Scientist: The binder, an antibody Fv, covers a helix, a cysteine-bearing loop and a neighboring strand on a heavy metal transporter from Betaproteobacteria, possibly a single domain of it.

The target is: MVTFEVKGMTCGHCAGLITKALKDLDSAAKVTIDIEQHLVSVVPIEATVEELQEAIVEAGYTQMPMV

The starting design is: VH: QVQLQETGGGLVQPGGSMKISCVTSGFTEDILFMSWVRQSPGKGLEWVAEILKVDINETTYYAPSVKGRFTVSRDDSQNMVYLQMNNLRAEDTGIYYCAQWDSDIAVSAYWGQGTTVTVSS VL: DIVLTQTPLTLPVSPGQRATISCRASQSVRRGRYELLNWYQQKPGQPPKLLVHAASNLVSGVPARFSGSGSGTDFTLTIHPVEPEDFATYYCQQDSSYPATFGGGTKLEIK

Backbone model:
Amino acid sequence: MVTFEVKGMTCGHCAGLITKALKDLDSAAKVTIDIEQHLVSVVPIEATVEELQEAIVEAGYTQMPMV
Amino acid sequence: QVQLQETGGGLVQPGGSMKISCVTSGFTEDILFMSWVRQSPGKGLEWVAEILKVDINETTYYAPSVKGRFTVSRDDSQNMVYLQMNNLRAEDTGIYYCAQWDSDIAVSAYWGQGTTVTVSS
Amino acid sequence: DIVLTQTPLTLPVSPGQRATISCRASQSVRRGRYELLNWYQQKPGQPPKLLVHAASNLVSGVPARFSGSGSGTDFTLTIHPVEPEDFATYYCQQDSSYPATFGGGTKLEIK
């Protein structure tokens, strides 16, 4: 499981755009959203951490990996 | 095509409770974003609440005017989303719409016809 | 809360003319690469109908005479040429932060 802080994710629309970007990359991945903490957690099936980061950046959001 | 239908509106006294429902034909995927929006002559269109389900996780959000009084819930077996409204006030009067997210454009694009809630003595 | 101010409140136009409706946000509605401002049309007795999402993206099936533009805090819906079926009330809406909010509406009326 990989967790990213996405401070620009401030509402459900943002969460939807980010979730769509991640699911388009790795359709079987499991995604957990916490809008209040600005956290996106992913359990990838096929995608690498770098590919997940790139998908978030391509949607136009800044992300920071969490430990 | 997603189709939505609200039911359960009616007349209720101030301080009373009411539960309204939304059935959706598009309840199929790992992702469900659905909102309740109300409309009244005095306040126009007002977002009330929403439920976000991503995979098995769901989260609900509420407008300040209804937080603590309204609760969104869902029943997957019946493709239903509910709005439980407690301690109702005159200003809660209006037409209540449910609206569902379109996965291709990531915005609420499907709307029901609405159900009317009247809070009056 | 982000307040959306629509102008004008009422817009009288004749069919065939251009209608321009303005929406100003009290704070930026930009998130990521998106301007999270939508436009809805509503006719009496009907729910709102989405026309434009993310400021400028026309929803499939909406006629090309509708267009949206703007960024940050200032947004515009344009209808050209206005057709008889376009007389309705138009709302802007932001979903960039909770609570989501709507503008007060602009009623497009036959002149």
């Amino acid at each position: 499981m990989v967790t990213f802080e996405v401070k620009g994710m401030t509402c459900g629309h943002c969460a939807g755009l980010i979730t769509k970007a991640l699911k388009d990359l790795d359709s079987a991945a499991k995604v957990t959203i916490d809008i209040e903490q600005h956290l996106v957690s992913v359990v990838p099936i096929e995608a690498t951490v770098e590919e997940l980061q790139e998908a978030i950046v391509e949607a136009g959001y800044t992300q920071m990996p969490m430990v | 095509q997603v189709q939505l239908q609200e039911t359960g509106g009616g007349l209720v006294q101030p301080g009373g409770s009411m539960k309204i429902s939304c059935v959706t034909s598009g309840f199929t995927e790992d992702i469900l974003f659905m909102s309740w929006v109300r409309q009244s002559p005095g306040k126009g269109l007002e977002w009330v609440a929403e439920i976000l389900k991503v995979d098995i996780n769901e989260t609900t959000y509420y407008a300040p005017s209804v937080k603590g009084r309204f609760t969104v819930s869902r029943d997957d077996s019946q493709n239903m989303v509910y709005l439980q409204m407690n301690n109702l006030r005159a200003e809660d009067t209006g037409i209540y719409y449910c609206a569902q997210w379109d996965s291709d454009i990531a915005v609420s694009a499907y709307w029901g016809q609405g159900t009317t809630v009247t809070v009056s003595s | 809360d982000i307040v959306l101010t629509q102008t004008p409140l009422t817009l009288p136009v004749s069919p065939g003319q251009r209608a321009t409706i303005s929406c100003r946000a009290s704070q930026s509605v930009r998130r990521g690469r998106y301007e999270l401002l939508n436009w809805y049309q509503q006719k009496p007795g009907q729910p709102p109908k989405l026309l434009v999402h993310a400021a400028s993206n026309l929803v499939s099936g909406v006629p090309a005479r509708f267009s949206g533009s703007g960024s940050g805090t200032d947004f515009t819906l344009t209808i050209h040429p206005v057709e008889p079926e376009d007389f309705a009330t138009y709302y802007c809406q932001q979903d960039s932060s909770y609570p989501a909010t709507f503008g007060g509406g602009t009623k497009l009326e036959i002149k």

Numbering runs sequentially along each chain. H: and L: mark the binder's heavy and light chains, and target residues have no prefix.

Colleague: The structures and binding effects here are all computed, with no experimental measurements behind them. Each variant is compared with the template, the best design so far.

Scientist: What happens with L:Arg31 to Gln and L:Tyr98 to Ile?

Colleague: The arginine hydrogen-bonds to Thr10 and touches Cys14; the tyrosine contacts Cys11 and Ile35 and bonds to the Gly12 backbone. This variant is a poorer predicted binder. Ile98 keeps the packing and makes a backbone bond with Thr10, but both original hydrogen bonds go, as does one from L:Asp95 to His13. That thinner polar network may explain it.

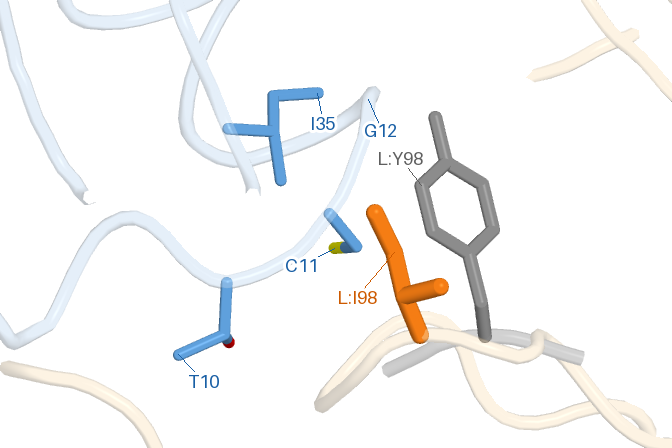
L:Tyr98 to Ile beside Thr10, Cys11, Gly12 and Ile35, with the old side chain gray, the new one orange and target residues blue. In every panel, a dashed line is a polar contact in that particular model; the text follows the consensus of the predictions, so the two can differ.

Scientist: And H:Asp55 to Met, H:Asn57 to Gln and L:Arg33 to Ile?

Colleague: Asp55 forms a salt bridge with Lys23, touches Lys30 and bonds to the Val31 backbone. Asn57 bonds to Thr32, and Arg33 to the Glu58 backbone. The calculation disfavors the trio. Gln57 finds the Ile33 backbone and Ile33 of the light chain meets Ala59 and Gly60, but Met55 offers only packing. Losing the charge between two lysines is a plausible cost.

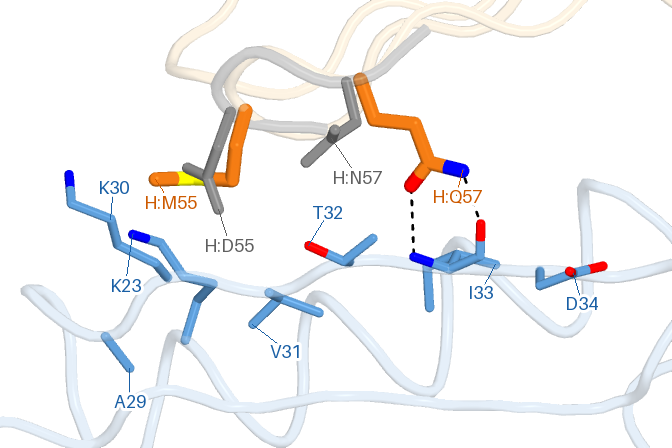
H:Asp55 to Met and H:Asn57 to Gln, with Lys23 and target residues Ala29 through Asp34.

Scientist: What about H:Ala106 to Phe with L:Arg33 to Leu?

Colleague: Besides the arginine's contacts with Glu58 and Gly60, these positions supply the alanine's backbone bond to His13 and its contact with Leu17. The pair gives a better predicted binder and becomes the template. Phe106 keeps the bond and spreads across His13, Gly16, Leu17 and Lys20, while Leu33 rests on Ala59 and Gly60. Broader nonpolar coverage probably helps, though the mutations share the credit.

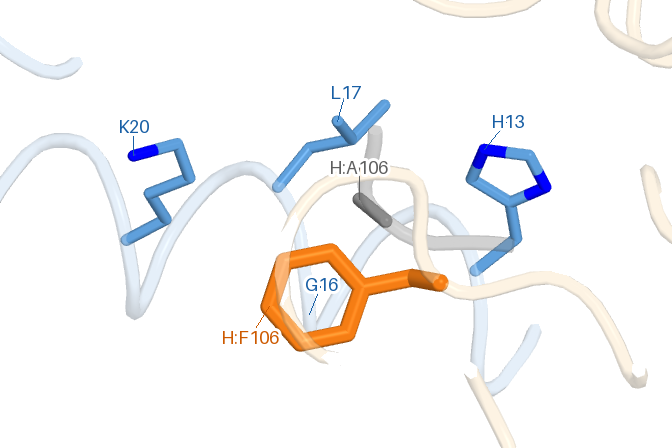
H:Ala106 to Phe with His13, Gly16, Leu17 and Lys20.

Scientist: How do H:Asn57 to Lys and L:Tyr34 to Thr fare?

Colleague: The asparagine bonds to Thr32, and the tyrosine leans on Leu17. Predicted binding is about the same, so the template stays. Lys57 touches Thr32 without the bond, and Thr34 only grazes His13 and Leu17. Neither original contact appears essential.

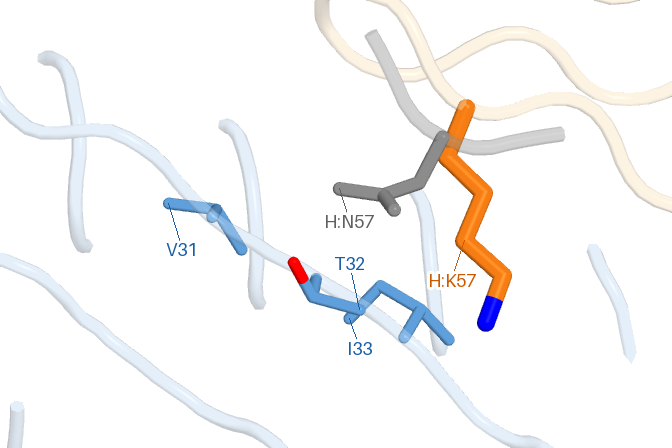
H:Asn57 to Lys near Val31, Thr32 and Ile33.

Scientist: What does L:Leu36 to Phe do?

Colleague: This CDR-L1 leucine touches only His13. The calculation favors the mutation, which is carried forward. The ring reaches Cys11, His13, Cys14 and Leu17, although H:Phe106 loses its backbone bond to His13. A broad, nonpolar side chain seems to fill the space around the cysteines more completely.

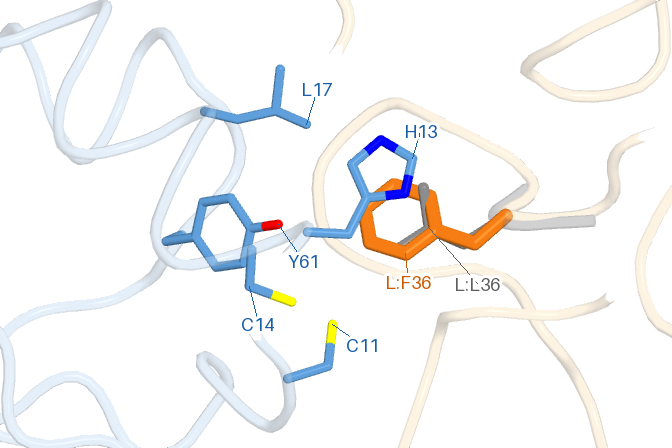
L:Leu36 to Phe among Cys11, His13, Cys14, Leu17 and Tyr61.

Scientist: And H:Asn57 to Gln with L:Ser96 to Ala?

Colleague: Asn57 bonds to Thr32, while Ser96 bonds to Thr10 through its own backbone. The calculation has no real preference. The longer Gln57 reaches the target's Ile33 backbone, apparently an even trade, and Ala96 keeps a bond that never needed the serine hydroxyl.

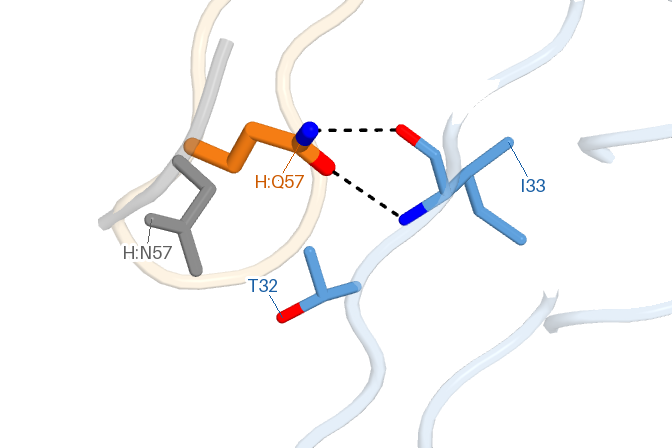
H:Asn57 to Gln beside Thr32 and Ile33.

Scientist: What comes of H:Ile56 to Asp?

Colleague: This CDR-H2 residue has no consistent contact with the target. Predicted binding is essentially unchanged. The aspartate makes none either, which is probably why the added charge matters little.

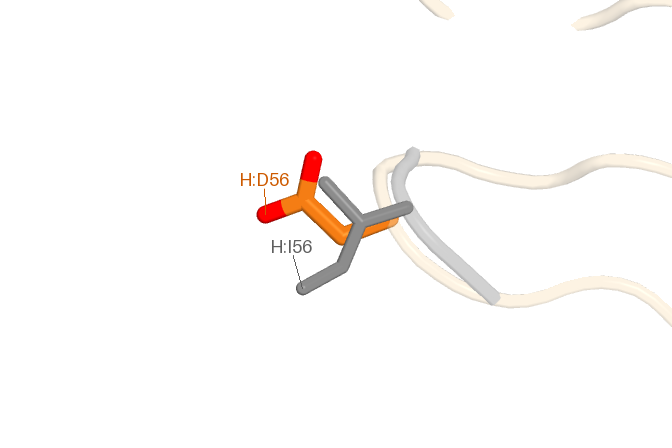
H:Ile56 to Asp, with no target residue close enough to draw.

Scientist: Take H:Ile31 to Val, H:Asn57 to Gln and L:Ser97 to Val together.

Colleague: Ile31 sits against Thr19, Asn57 bonds to Thr32, and Ser97 brushes Thr10 and Cys11. The variant is neither favored nor disfavored. Val31 contacts Lys23 instead, Gln57 again reaches the Ile33 backbone, and Val97 stays peripheral. These look like exchanges of comparable contacts.

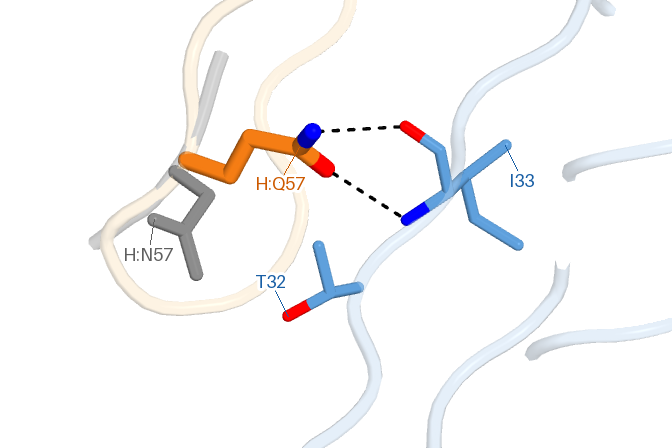
H:Asn57 to Gln with target residues Thr32 and Ile33.

Scientist: What about L:Ala100 to Tyr?

Colleague: The alanine, in CDR-L3, makes no lasting target contact. The result is a comparable predicted binder and is not kept. Tyr100 touches Cys11 and bonds to the Gly12 backbone, but H:Trp101 loses Gly12 and His13 and shifts to Gly16. The new ring may simply redistribute contacts.

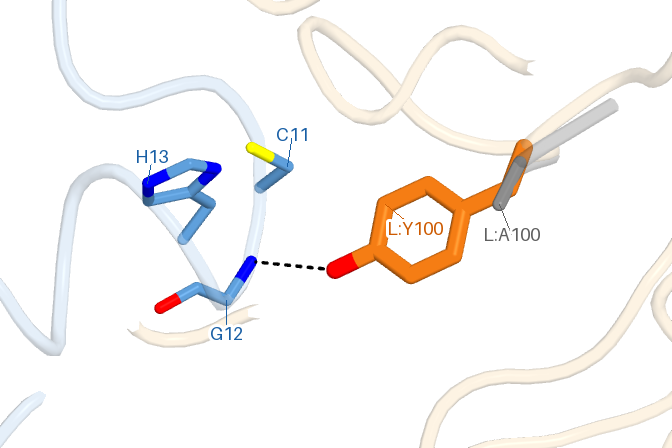
L:Ala100 to Tyr near Cys11, Gly12 and His13.

Scientist: And H:Leu52 to Trp, H:Asp55 to Asn and L:Leu33 to Gly?

Colleague: Leu52 rests on Gly12, Asp55 holds Lys23 and the Val31 backbone, and Leu33 covers Ala59 and Gly60. This is a much poorer predicted binder. Trp52 adds Ala15 and the target's Ile33 and Ile35, but Asn55 retains only a hydrogen bond to Lys23, and Gly33 scarcely reaches Gly60. The lost salt bridge and packing could outweigh the tryptophan's contacts, or its bulk could itself hurt.

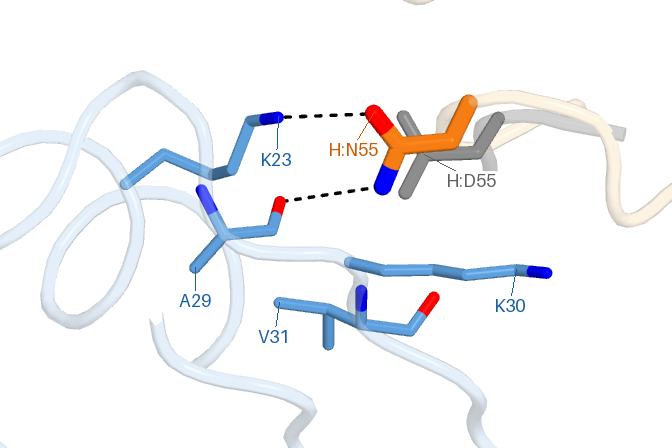
H:Asp55 to Asn with Lys23, Ala29, Lys30 and Val31.

Scientist: What does L:Leu33 to Thr do alone?

Colleague: It replaces that same cover over Ala59 and Gly60, and the calculation disfavors it. Threonine makes no stable contact, and nearby L:Arg31 loses Thr10 and Cys14. Leucine's longer nonpolar side chain probably helps seat CDR-L1 on the target.

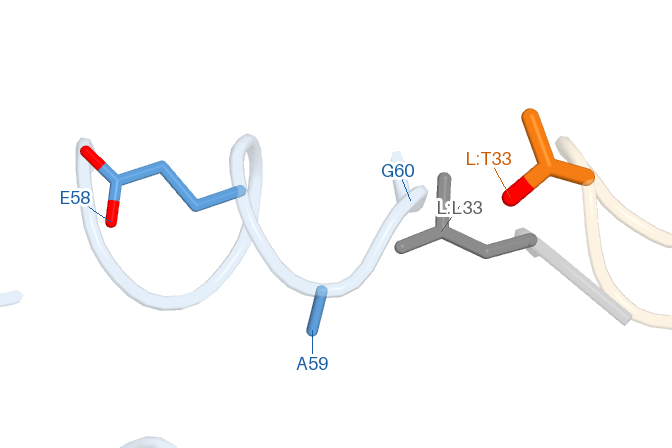
L:Leu33 to Thr beside Glu58, Ala59 and Gly60.

Scientist: How about H:Ile105 to Leu?

Colleague: This CDR-H3 isoleucine bonds to His13 through its backbone. The variant is a poorer predicted binder. Leu105 loses the bond and has no dependable contact. Since both residues have the same backbone groups, isoleucine's branching near the main chain may be what positions the loop.

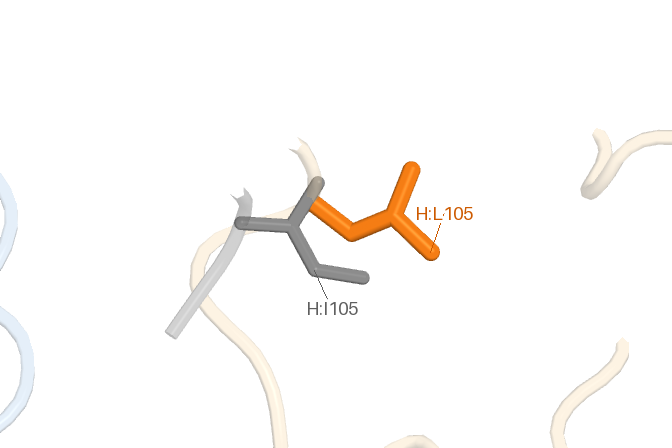
H:Ile105 to Leu, with no target residue near enough to show.

Scientist: What of H:Trp101 to Ala, H:Asp104 to Glu and L:Ser96 to Ala?

Colleague: Trp101 lies against Gly12 and His13, Asp104 touches Lys20, and Ser96 makes its backbone bond to Thr10. The calculation rates the variant level with the template. Ala101 loses contact, Glu104 forms a salt bridge with Lys20, and Ala96 keeps its bond. Gain and loss may cancel, or both may be small.

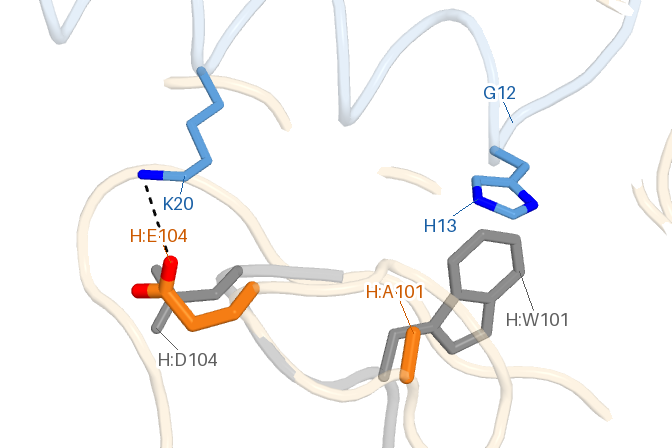
H:Asp104 to Glu and H:Trp101 to Ala with Gly12, His13 and Lys20.

Scientist: And L:Phe36 to Tyr with L:Ser96 to Asn?

Colleague: The phenylalanine contacts Cys11, His13, Cys14 and Leu17, and the serine bonds to Thr10. The pair is strongly disfavored by the calculation. Tyr36 bonds to Tyr61 but loses Cys11, while Asn96 keeps the backbone bond. L:Arg31 also swaps Cys14 for Gly8. Either the hydroxyl or the larger Asn96 could disturb the fit around the cysteines.

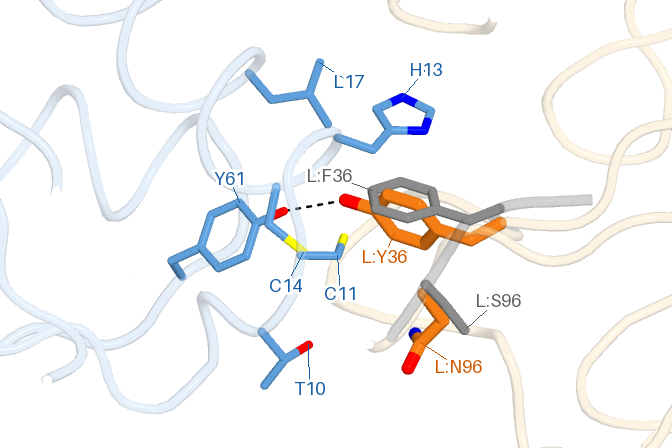
L:Phe36 to Tyr and L:Ser96 to Asn with Thr10, Cys11, His13, Cys14, Leu17 and Tyr61.

Scientist: What about L:Ser97 to Val by itself?

Colleague: The serine only skims Thr10 and Cys11. Predicted binding hardly moves. Valine skims the same residues, so this position seems to contribute little.

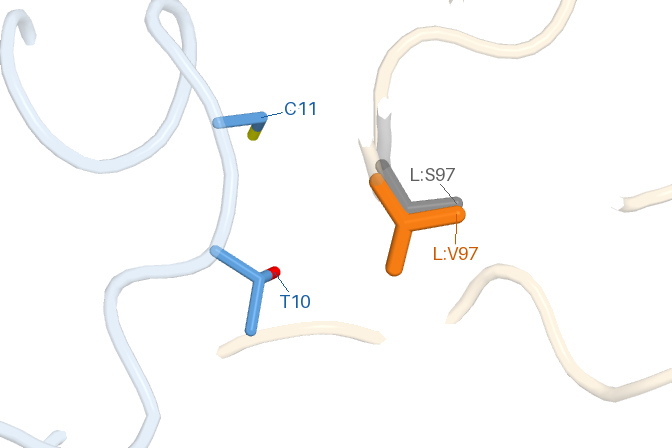
L:Ser97 to Val near Thr10 and Cys11.

Scientist: And H:Phe33 to Ile?

Colleague: In the template this CDR-H1 ring lies on Gly16. The variant is an equally good predicted binder and is not adopted. The isoleucine touches His13 instead, while neighboring H:Asp30 and H:Ile31 pick up Lys23 and Lys20. An aromatic ring seems unnecessary here.

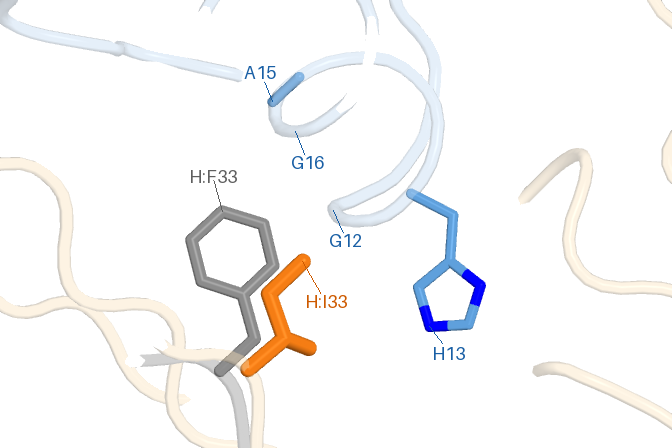
H:Phe33 to Ile with Gly12, His13, Ala15 and Gly16.

Scientist: What happens with H:Asp55 to Trp, H:Ile105 to Asp and H:Phe106 to Ser?

Colleague: Asp55 pairs with Lys23 and bonds to Val31, Ile105 bonds to His13, and Phe106 covers Gly16, Leu17 and Lys20. The outcome is a far poorer predicted binder. Trp55 touches only Lys30, and both CDR-H3 replacements lose steady contact. Several likely anchors vanish together, so the blame cannot be divided.

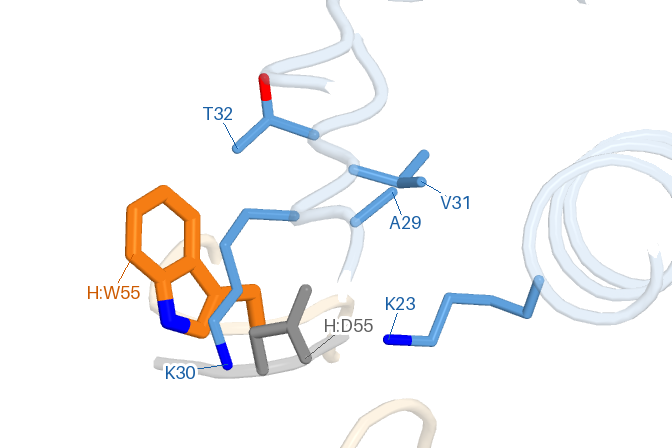
H:Asp55 to Trp with Lys23 and target residues Ala29 through Thr32.

Scientist: What about combining H:Phe33 to Ile, H:Ile56 to Asp and H:Trp101 to Ala?

Colleague: Phe33 lies on Gly16, Ile56 has no regular partner, and Trp101 touches Gly12 and His13. The calculation favors this combination, making it the template. H:Ile33 meets Gly12, Asp56 grazes Lys30, and Ala101 stays clear. H:Asp30 gains Lys23, H:Ile31 gains Gly16, and H:Leu52 gains Ala15. Removing two bulky rings may let the helix settle against the heavy chain. Each mutation appeared earlier in a variant with no predicted gain, so they may depend on one another.

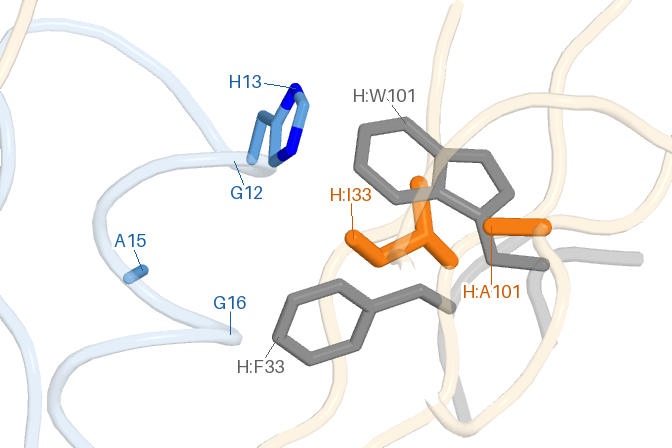
H:Phe33 to Ile and H:Trp101 to Ala with Gly12, His13, Ala15 and Gly16.

Scientist: Which design is best overall?

Colleague: That one, a far better predicted binder than the start, with a confidently modelled interface. It carries H:Phe33 to Ile, H:Ile56 to Asp, H:Trp101 to Ala, H:Ala106 to Phe, L:Arg33 to Leu and L:Leu36 to Phe.

Its sequence is: VH: QVQLQETGGGLVQPGGSMKISCVTSGFTEDILIMSWVRQSPGKGLEWVAEILKVDDNETTYYAPSVKGRFTVSRDDSQNMVYLQMNNLRAEDTGIYYCAQADSDIFVSAYWGQGTTVTVSS VL: DIVLTQTPLTLPVSPGQRATISCRASQSVRRGLYEFLNWYQQKPGQPPKLLVHAASNLVSGVPARFSGSGSGTDFTLTIHPVEPEDFATYYCQQDSSYPATFGGGTKLEIK

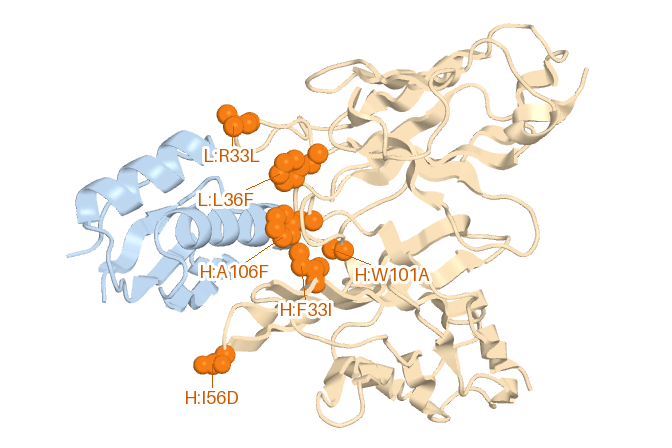
The whole final complex, with the target pale blue, the binder pale orange and side chains that differ from the start as orange spheres.

Scientist: So what does this target want from a binder?

Colleague: The predictions favor nonpolar coverage of the helix and cysteines, with phenylalanine at L:36 against Cys11, His13, Cys14 and Leu17, and at H:106 along the helix to Lys20. They favor leucine at L:33 over Ala59 and Gly60, and isoleucine at H:105, whose backbone bonds to His13. Smaller side chains at H:33 and H:101 are favored when combined with H:Asp56.

The favored designs also keep their polar anchors: H:Asp55 at Lys23 and Val31, L:Arg31 at Thr10, L:Asp95 at His13 and L:Tyr98 at Gly12. Every variant replacing H:Asp55 is disfavored, though always alongside other mutations. H:57 and L:97 are more forgiving. The predictions argue against shrinking L:Leu33, swapping H:Ile105 even for leucine, or pairing L:Tyr36 with L:Asn96, and an added hydrogen bond or salt bridge does not by itself promise a better predicted binder.